# Reading a binding site through its tryptophan

The target has only one tryptophan, and it sits on a helix at the binding site, a broad, flat aromatic side chain with charged residues close by. This is the head-tail connector protein from Dubosiella, of a family that helps join the head of a phage to its tail. The binder is a nanobody, which meets its target mainly through three loops, CDR1, CDR2 and CDR3. Everything here, structures and outcomes alike, is computed from how a model scores the interface; nothing is measured.

Target sequence: MTPDEKYLDLLKSDLQRSGRNDQDEYLQELIEAAKEEIKGYGVKYTDSSDYTSVLVSYASFLFRSRAEMNYDRTMPRHLDRRIKQMIWKQVRDDE

Starting nanobody: DVQLVESGGGSVQAGGSLRLSCAASGRVSDFAILAWFRQAPGKEREFVVAIFRRDGTISYADSVKGRFTISVDNAKDTVYLQMNSLKPEDTAVYYCAANKVVPDSDDVYFYWGLGTQVTVSS

Folding the sequences together gives this model.
């Protein structure tokens, strides 16, 4: 299973859409958008469980925001904190 | 190729203040994160404070909240750390750090200064 196939499956599970395939292209676009947003905060991509959890949470946030037509773009505080904590780990480990 | 150079370290009595500077050879606006870390002898390097350029938020370690302030002068490409109410526990080498997002790549480059010593006497 490729990382992108894993991300799609986990995102569907988080959205309670496991076994549905009617929105796969849209969900993949949200995953790519989430990767770009997370990278914009300075997070290096890794194939780790920590990054995967943040990515799926961010993509789920994007899905719910757009489904509710809520474009205020304020992410949940716990997600914001997790992104920033992941950055600290990456900066510390890169030394 | 970016270089970060810290200055402003020194010795001070407990309760005193110091202001550290970190001069970048490139544009500070190109970094996603601008941060300070510190390392005391025999301890792991620890996070002090960072500015996230994407949203402008600042995150402080609990041990320095209310005493330390980070700021950025974009015109001078310099990051500052104002340290007030200094304690002996703040004694450490302070490092400026930054990262730069690479366009069209999964990669992110990290940059570190060589550090500046801060010593707080009781």
């Amino acid at each position: 299973m490729t990382p992108d196939e894993k991300y799609l499956d986990l995102l569907k599970s988080d959205l309670q859409r496991s076994g549905r395939n009617d929105q796969d292209e849209y969900l993949q676009e949200l995953i790519e958008a989430a990767k770009e947003e997370i990278k914009g905060y300075g997070v290096k991509y890794t194939d780790s469980s920590d990054y995967t959890s943040v990515l799926v949470s961010y993509a789920s946030f994007l899905f719910r925001s757009r489904a509710e037509m809520n474009y205020d773009r304020t992410m949940p505080r716990h997600l914001d904190r997790r992104i920033k904590q992941m950055i600290w780990k990456q900066v510390r480990d890169d030394e | 190729d970016v270089q970060l150079v810290e200055s402003g370290g020194g010795s001070v009595q407990a309760g005193g203040s110091l202001r550290l500077s970190c001069a970048a050879s490139g544009r500070v606006s190109d970094f996603a994160i601008l941060a300070w870390f510190r390392q005391a002898p025999g301890k792991e390097r620890e996070f002090v404070v960072a500015i996230f350029r994407r949203d402008g938020t600042i995150s402080y370690a609990d041990s320095v909240k209310g005493r330390f302030t980070i700021s950025v002068d974009n015109a001078k490409d310099t990051v500052y750390l104002q340290m007030n109410s200094l304690k002996p526990e703040d004694t450490a080498v302070y490092y400026c750090a930054a990262n730069k997002v690479v366009p069209d790549s999964d990669d992110v480059y990290f940059y570190w200064g060589l550090g500046t010593q801060v010593t707080v006497s009781s």

Residues are numbered straight along each chain, not by an antibody scheme. The tryptophan is the target's Trp88. Its helix also carries Lys84, Ile87, Val91 and Asp94, and across the site lie Lys35, Glu37, Lys39 and the loop from Gly42 to Tyr45. The starting nanobody is the first incumbent. The model gives it no pose it trusts, so its contacts cannot be listed.

## CDR3, from its base to its tip

Q: The first mutant carries three substitutions in the binder's CDR3: Asn99→Gln, Asp106→Glu and Val108→Gln. Two keep the chemical character and lengthen the side chain; the third swaps a nonpolar residue for a polar one. The old contacts are unknown. How does it fare?

A: It is inferior by the score, and the incumbent stays. The mutant has no trustworthy pose either, so contacts cannot explain the loss. The polar glutamine at 108 is one possible cause, but the three changes are not separated.

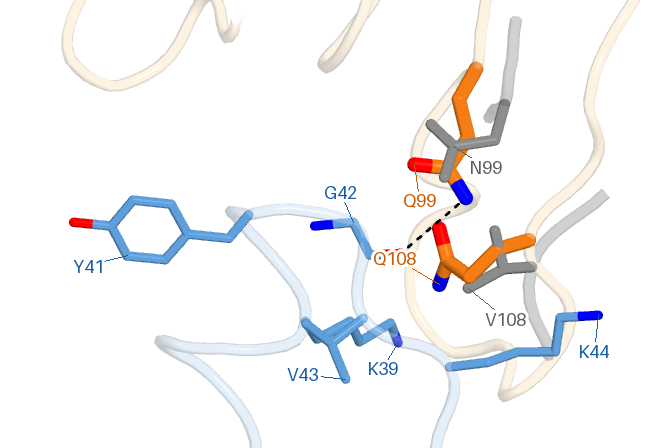
Val108→Gln and Asn99→Gln in close-up, old side chains gray, new ones orange and target residues Lys39, Tyr41, Gly42, Val43 and Lys44 blue. The close-ups each come from a single predicted structure, whose polar contacts are dashed; the description keeps to bonds found in a majority of the models.

Q: Next come Val101→Tyr and Phe110→Pro, at either end of the same loop. One adds an aromatic ring and the other removes one. With no settled contacts to lose, does the exchange matter?

A: It does, as a predicted loss, and neither substitution is kept. Again there is no reliable pose to inspect. Losing the large nonpolar side chain at 110 may contribute, though Tyr101 could be equally to blame.

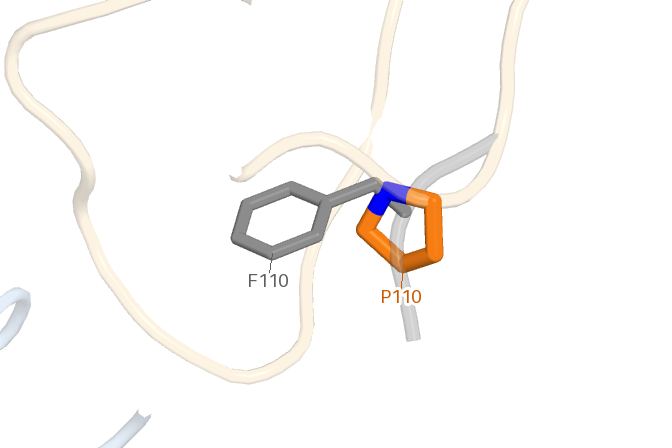
Phe110→Pro, with the old binder laid onto the new pose; no target residue is close enough to be drawn.

Q: Now Phe110→Gln stands alone. The binder's phenylalanine, whose partners are still unknown, gives way to a polar amide. What follows?

A: The mutant is inferior by the score, and this time one substitution accounts for it. The incumbent keeps Phe110. No contacts are available, but the likely reason is polarity: glutamine is a poor stand-in where a nonpolar side chain is favored.

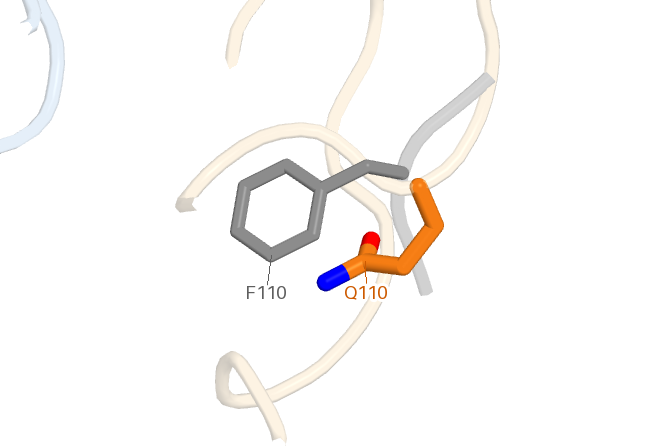
Phe110→Gln, with the old binder laid onto the new pose; no target residue is close enough to be drawn.

Q: Asp104→Glu, near the tip of CDR3, keeps the negative charge and adds a little length. The aspartate has no dependable contact on record. Does the extra reach count?

A: It is predicted to be harmless, with no clear change, so the incumbent goes on with Asp104. There is still no trusted pose. The shared charge probably makes the two acids interchangeable here.

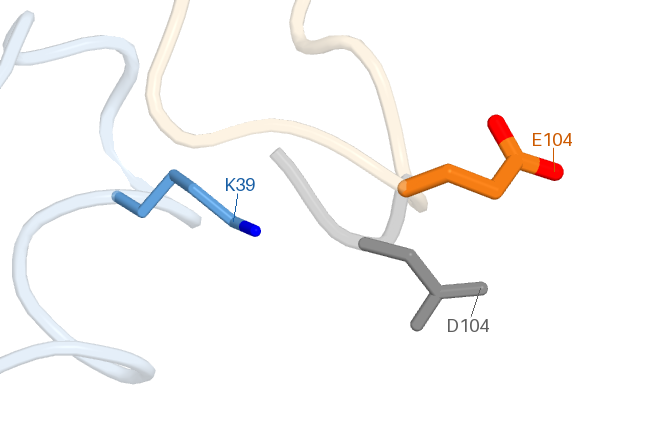
Asp104→Glu, with target residue Lys39 drawn.

## CDR2, alone and with its neighbors

Q: Two substitutions fall in the binder's CDR2: Phe52→Trp, a larger aromatic, and Ser59→Gly, which removes a small polar side chain. Neither old residue has a contact that can be named. Is bigger better?

A: Not measurably; the pair scores level with the incumbent, which is retained. No contacts can be read from the mutant. Tryptophan is still aromatic and largely nonpolar, which may be why it passes.

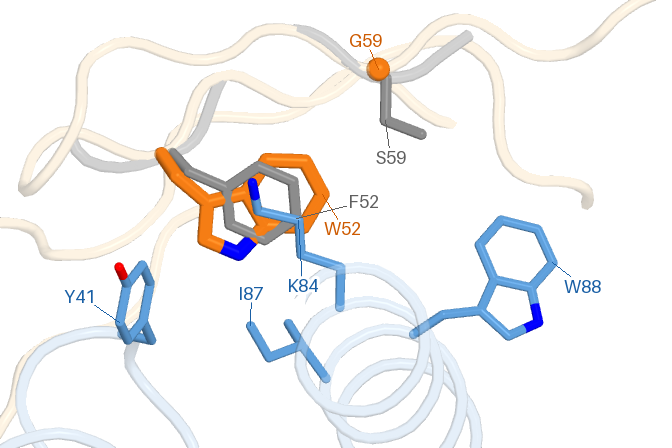
Phe52→Trp and Ser59→Gly, with target residues Tyr41, Lys84, Ile87 and Trp88 drawn.

Q: Arg54→Asp reverses a charge in CDR2, while Phe110→Tyr adds a hydroxyl to the CDR3 aromatic. Contacts for both old residues remain unresolved. What does the pair do?

A: It is predicted to be harmful, and the incumbent is unchanged. Without a trusted pose the cause stays open, but the charge reversal is the more drastic change and a reasonable suspect.

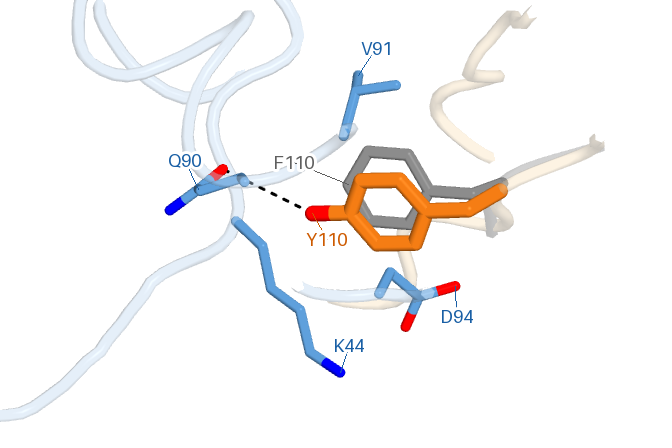
Phe110→Tyr, with target residues Lys44, Gln90, Val91 and Asp94 drawn.

Q: One mutant trims all three loops: Ile33→Val in CDR1, Phe52→Val in CDR2 and Asp104→Ala in CDR3. Each new side chain is smaller, and the last also loses its charge. No old contact can be cited. Can the binder spare the bulk?

A: The trio is inferior by the score and is dropped. The model again offers no firm pose. Less nonpolar surface at 52 is a plausible part of the loss, but nothing here isolates it.

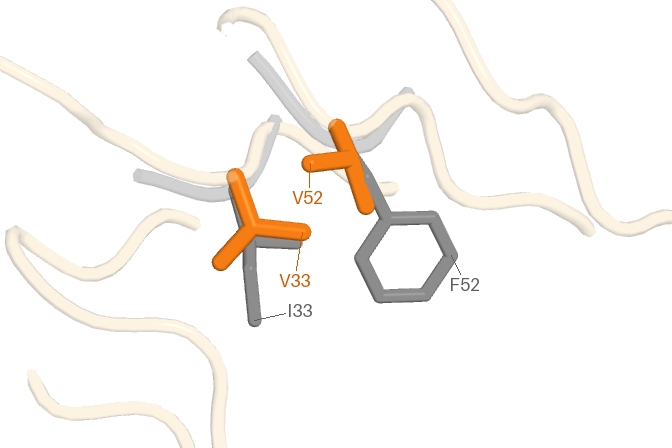
Phe52→Val and Ile33→Val, with the old binder laid onto the new pose; no target residue is close enough to be drawn.

## The acidic run of CDR3

Q: Asp106 sits beside Asp107 near the tip of CDR3. Asp106→Leu, made alone, trades a charged side chain for a nonpolar one. The aspartate's partners are unknown. Is that charge worth keeping?

A: The mutant is superior by the score and becomes the new incumbent. It also has a pose the model trusts. In it the binder's Leu106 lies against the target's Lys35 and Tyr45, and the two backbones hydrogen-bond at Tyr45. Leucine probably helps because it is nonpolar and can cover part of the tyrosine ring.

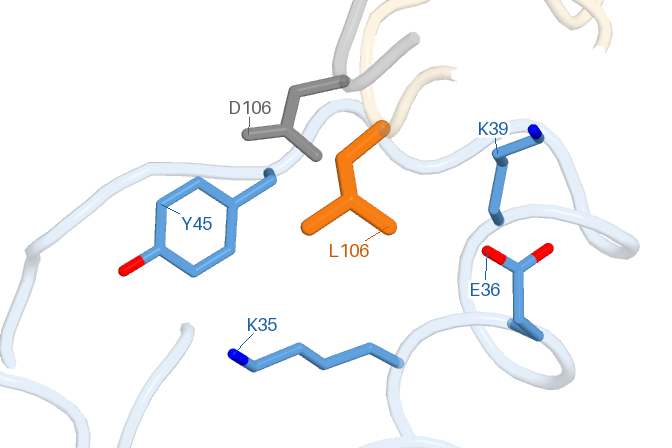
Asp106→Leu, with target residues Lys35, Glu36, Lys39 and Tyr45 drawn.

## The Glu37 corner and the tryptophan helix

Q: With contacts now visible, consider Arg54→Asn and Phe110→Ile together. The binder's Arg54 forms a salt bridge with the target's Glu37 and rests against Gly40 and Tyr41. Its Phe110 covers Lys44, Gln90, Val91 and Asp94. What becomes of the design?

A: It is a predicted loss, and both old residues stay. The mutant's pose is no longer reliable, so its new contacts are unknown. Asparagine has no charge to pair with Glu37, a likely contribution, though the isoleucine shares the blame.

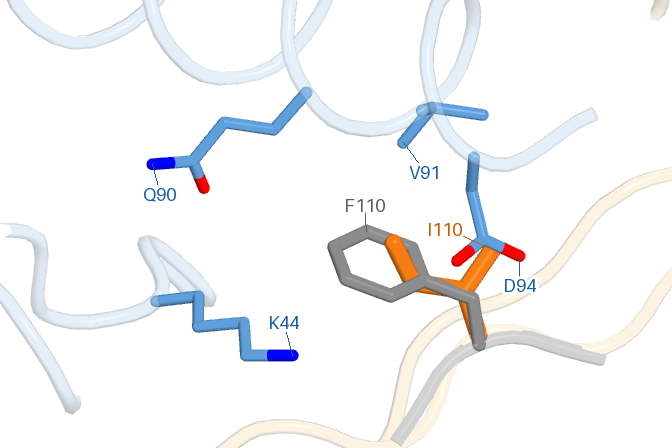
Phe110→Ile, with target residues Lys44, Gln90, Val91 and Asp94 drawn.

Q: Arg54→Asn returns, now beside Ala50→Trp. The binder's Ala50 only grazes the target's Trp88, while Arg54 holds Glu37 and touches Gly40 and Tyr41. Can a large ring at 50 pay for the arginine?

A: By the score it cannot; the mutant is inferior and the incumbent remains. Trp50 does cover Ile87 and Trp88, but the binder's Phe52 loses its hold on Trp88, and Asn54 keeps only Gly40. The missing salt bridge and the crowding from a much larger side chain are both likely costs.

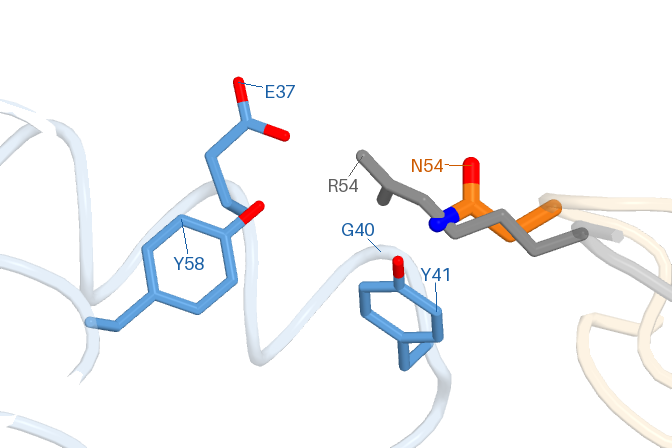
Arg54→Asn, with target residues Glu37, Gly40, Tyr41 and Tyr58 drawn.

Q: Three CDR3 substitutions come together: Val101→Ile, Leu106→Phe and Phe110→Pro. In the incumbent, Val101 touches the target's Lys39, Leu106 covers Lys35 and Tyr45, and Phe110 spans Lys44, Gln90, Val91 and Asp94. How does the loop take it?

A: Badly: this is a large predicted loss, and the whole set is discarded. No trusted pose survives to show which contacts fail. Proline offers much less nonpolar surface than Phe110, which may matter, but the three effects cannot be told apart.

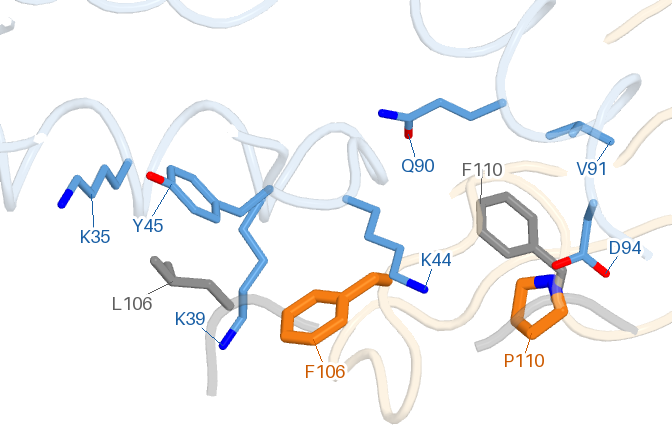
Leu106→Phe and Phe110→Pro, with the mutant laid onto the earlier design's pose and target residues Lys35, Lys39, Lys44, Tyr45, Gln90, Val91 and Asp94 drawn.

## The loop from Lys39 to Lys44

Q: Ile33→Val, Asn99→Val and Val101→Pro form the next mutant. The binder's Ile33 rests on the target's Ile87, the Asn99 side chain hydrogen-bonds to the backbone of Gly42, and Val101 touches Lys39. Is it wise to give up that hydrogen bond?

A: The trio is far superior by the score and becomes the incumbent. Val33 stays on Ile87, Pro101 stays on Lys39, and Val99 now lies against Gly42. A nonpolar valine may be easier to bury than asparagine, but these modest contact changes do not explain so large a gain, and no one substitution can claim it.

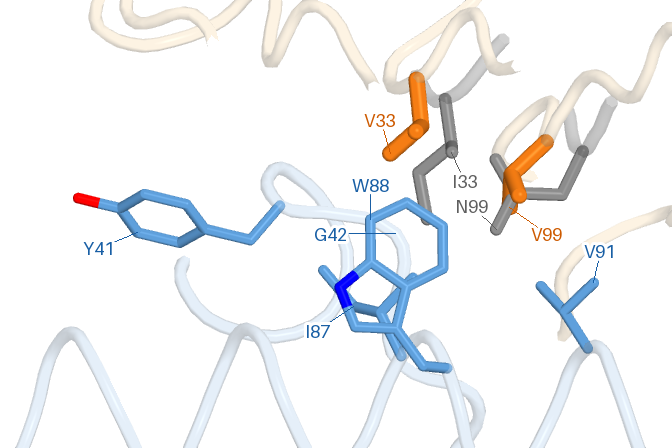
Ile33→Val and Asn99→Val, with target residues Tyr41, Gly42, Ile87, Trp88 and Val91 drawn.

Q: Asp107→Glu lengthens an acid in CDR3. The binder's Asp107 makes a salt bridge with the target's Lys44 and also lies against it. Does the longer acid hold on?

A: It holds on, and the score shows no real difference, so Asp107 is kept. Glu107 retains the salt bridge but not the close packing. Either acid supplies the negative charge that Lys44 can pair with.

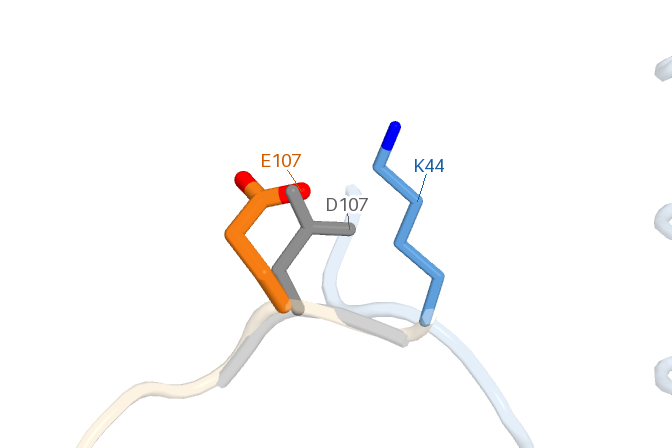
Asp107→Glu, with target residue Lys44 drawn.

Q: Phe52→Leu, Val99→Tyr and Val108→Met are tried at once. The binder's Phe52 covers the target's Lys84, Ile87 and Trp88; Val99 touches Gly42; Val108 touches Gly42 and Lys44. Do three reshaped side chains upset the fit?

A: They are harmless as a set, level with the incumbent, which goes forward without them. Leu52 keeps all three partners. Tyr99 turns to Val91 and Asp94, with a hydrogen bond to the latter, and Met108 reaches Lys39 and Val43 as well. Elsewhere Arg54 gains a salt bridge with Asp80, while Arg45 loses one with Glu95 and Val33 leaves Ile87. Gains and losses may simply cancel.

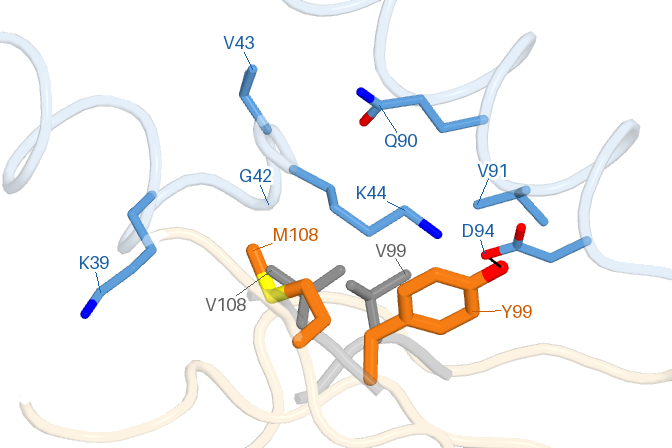
Val108→Met and Val99→Tyr, with target residues Lys39, Gly42, Val43, Lys44, Gln90, Val91 and Asp94 drawn.

## The charged patch at Asp80 and Lys84

Q: Asp55→Pro in CDR2 is paired with Phe110→Val in CDR3. The binder's Asp55 has a salt bridge with the target's Lys84 but also sits near Asp80, a like charge. Phe110 covers Gln90, Val91 and Asp94. Which way does the balance tip?

A: Toward a predicted gain, and the pair enters the incumbent. Pro55 makes only light contact with Tyr41 and Asp80, and Val110 keeps Val91 and Asp94. The binder's Val108 adds Val43, while Asp107 loses its salt bridge with Lys44. Relief from the repulsion at Asp80 is one likely reason, though the two substitutions are not separated.

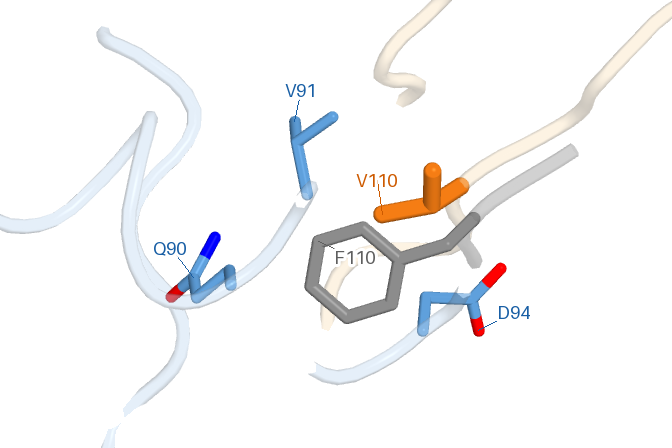
Phe110→Val, with target residues Gln90, Val91 and Asp94 drawn.

Q: Phe52→Tyr adds a hydroxyl, and Val108→Glu puts a charge where a nonpolar side chain was. The binder's Phe52 lies on Lys84, Ile87 and Trp88; its Val108 lies on Gly42, Val43 and Lys44. Can polar groups serve here?

A: The pair is far inferior by the score, and the incumbent stands. Tyr52 gains a hydrogen bond to Trp88, yet Glu108 finds no lasting partner and the whole pose shifts. The binder's Ala50 leaves Trp88, and its Phe37 leaves Val91. A charge replacing a nonpolar contact at Val43 probably hurts, but Tyr52 is not cleared.

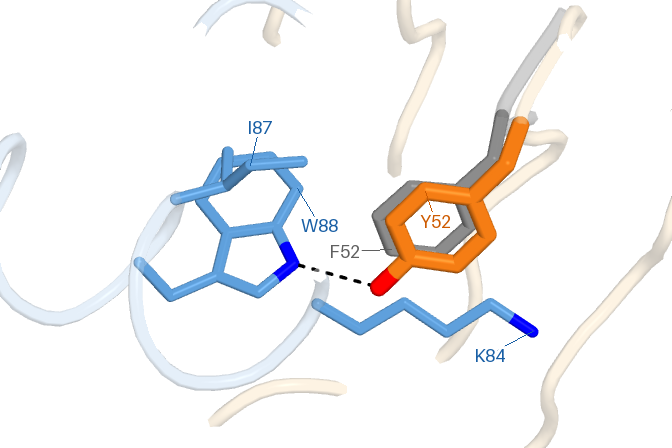
Phe52→Tyr, with target residues Lys84, Ile87 and Trp88 drawn.

Q: Arg53→Gln and Thr57→Ser both fall in CDR2. The binder's Arg53 has no lasting contact with the target, while Thr57 hydrogen-bonds to Lys84. Is either detail essential?

A: Apparently not; the mutant is predicted to be harmless, though it is not adopted. Gln53 is as idle as the arginine, and Ser57 merely brushes Lys84. That one hydrogen bond seems to carry little weight.

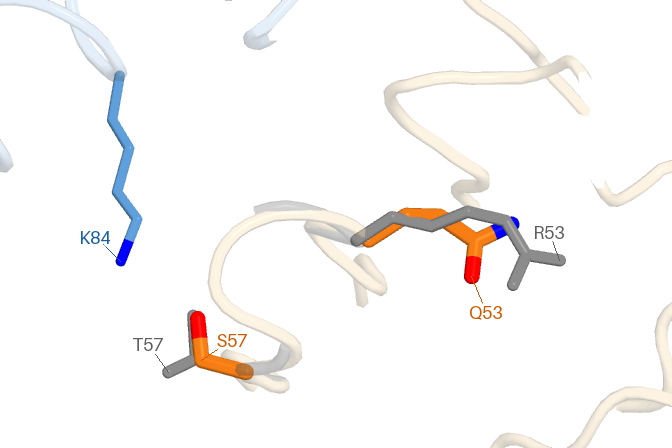
Thr57→Ser and Arg53→Gln, with target residue Lys84 drawn.

Q: Ala32→Met enlarges a CDR1 side chain, and Pro55→Glu brings an acid back to CDR2. The binder's Ala32 lightly touches the target's Gly40, Tyr41 and Gly42; Pro55 is just within reach of Tyr41 and Asp80. What is the result?

A: A large predicted loss, so neither is kept. Met32 settles on Gly40 and Gly42. Glu55 covers Tyr41 and pairs with Lys84, but it also sits near Asp80. Meanwhile the binder's Ala50 leaves Trp88 and Val108 leaves Val43. Repulsion from Asp80 is a likely cost, with the bulk of Met32 another possibility.

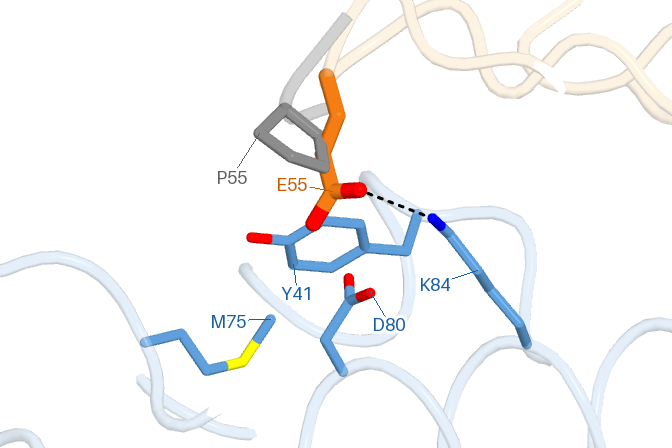
Pro55→Glu, with target residues Tyr41, Met75, Asp80 and Lys84 drawn.

Q: Arg53→Gln is tested by itself. The binder's Arg53 still has no steady partner on the target. Does removing its charge register?

A: It makes no clear difference, and the incumbent keeps Arg53. Gln53 is equally unengaged, although the binder's Trp112 picks up a hydrogen bond to Asp94. A side chain that touches nothing has little to lose.

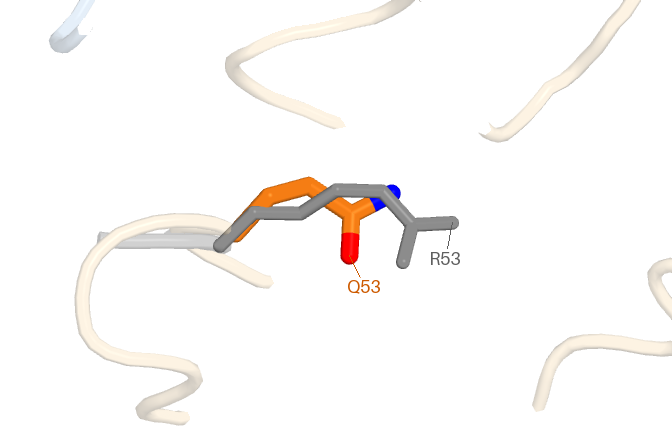
Arg53→Gln, with no target residue close enough to be drawn.

## The whole interface

The best design overall is the incumbent that carries Val33, Pro55, Val99, Pro101, Leu106 and Val110. It is far superior to the starting nanobody by the score, and its predicted pose is confident.

Final nanobody: DVQLVESGGGSVQAGGSLRLSCAASGRVSDFAVLAWFRQAPGKEREFVVAIFRRPGTISYADSVKGRFTISVDNAKDTVYLQMNSLKPEDTAVYYCAAVKPVPDSLDVYVYWGLGTQVTVSS

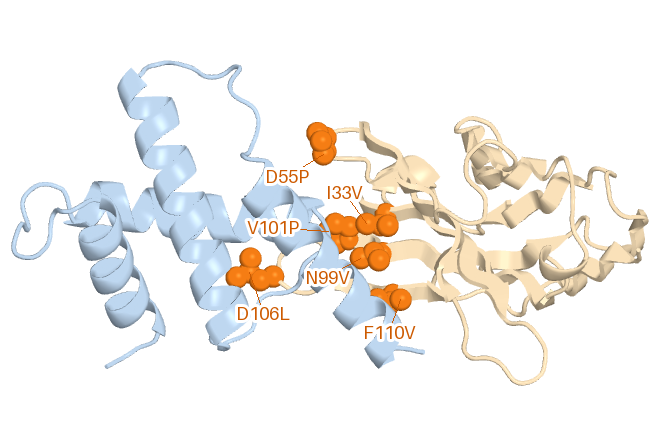
The whole final complex, target pale blue and binder pale orange, with the side chains that differ from the start as orange spheres.

## What this target wants from a binder

Around the target's Trp88, the predictions favor a nonpolar surface: the binder's Ala35, Phe37, Phe47, Ala50 and Phe52 all meet it. Position 52 seems to want a large nonpolar side chain. Leucine and tryptophan pass in company, while valine and tyrosine appear only in mutants that lose.

In CDR3, leucine at 106 has the clearest support, since it wins alone, against Lys35 and Tyr45. Position 108 suits valine, with methionine tolerated; glutamine and glutamate appear only in losing groups. Position 110 should stay nonpolar: glutamine fails there alone, and valine is part of a gain. Val99 and Pro101 arrive with Val33 in the largest step up, so their credit is shared. The backbones of Val102 and Ser105 add hydrogen bonds to Lys39.

Charge should match its partner. Arg54 pairs with the target's Glu37, and every mutant that replaces it loses, though never with that change alone. The framework's Arg45 pairs with Glu95. An acid at 107 can face Lys44, but one at 55 is doubtful, because Asp80 lies near the Lys84 it would pair with. Position 53 appears free to vary.

The predictions therefore favor nonpolar side chains over Trp88, Val91 and Tyr45, and a positive charge at Glu37. They advise against polar or charged groups at 106 and 110, probably at 108 too, and against bulk at 50, where the one trial is confounded.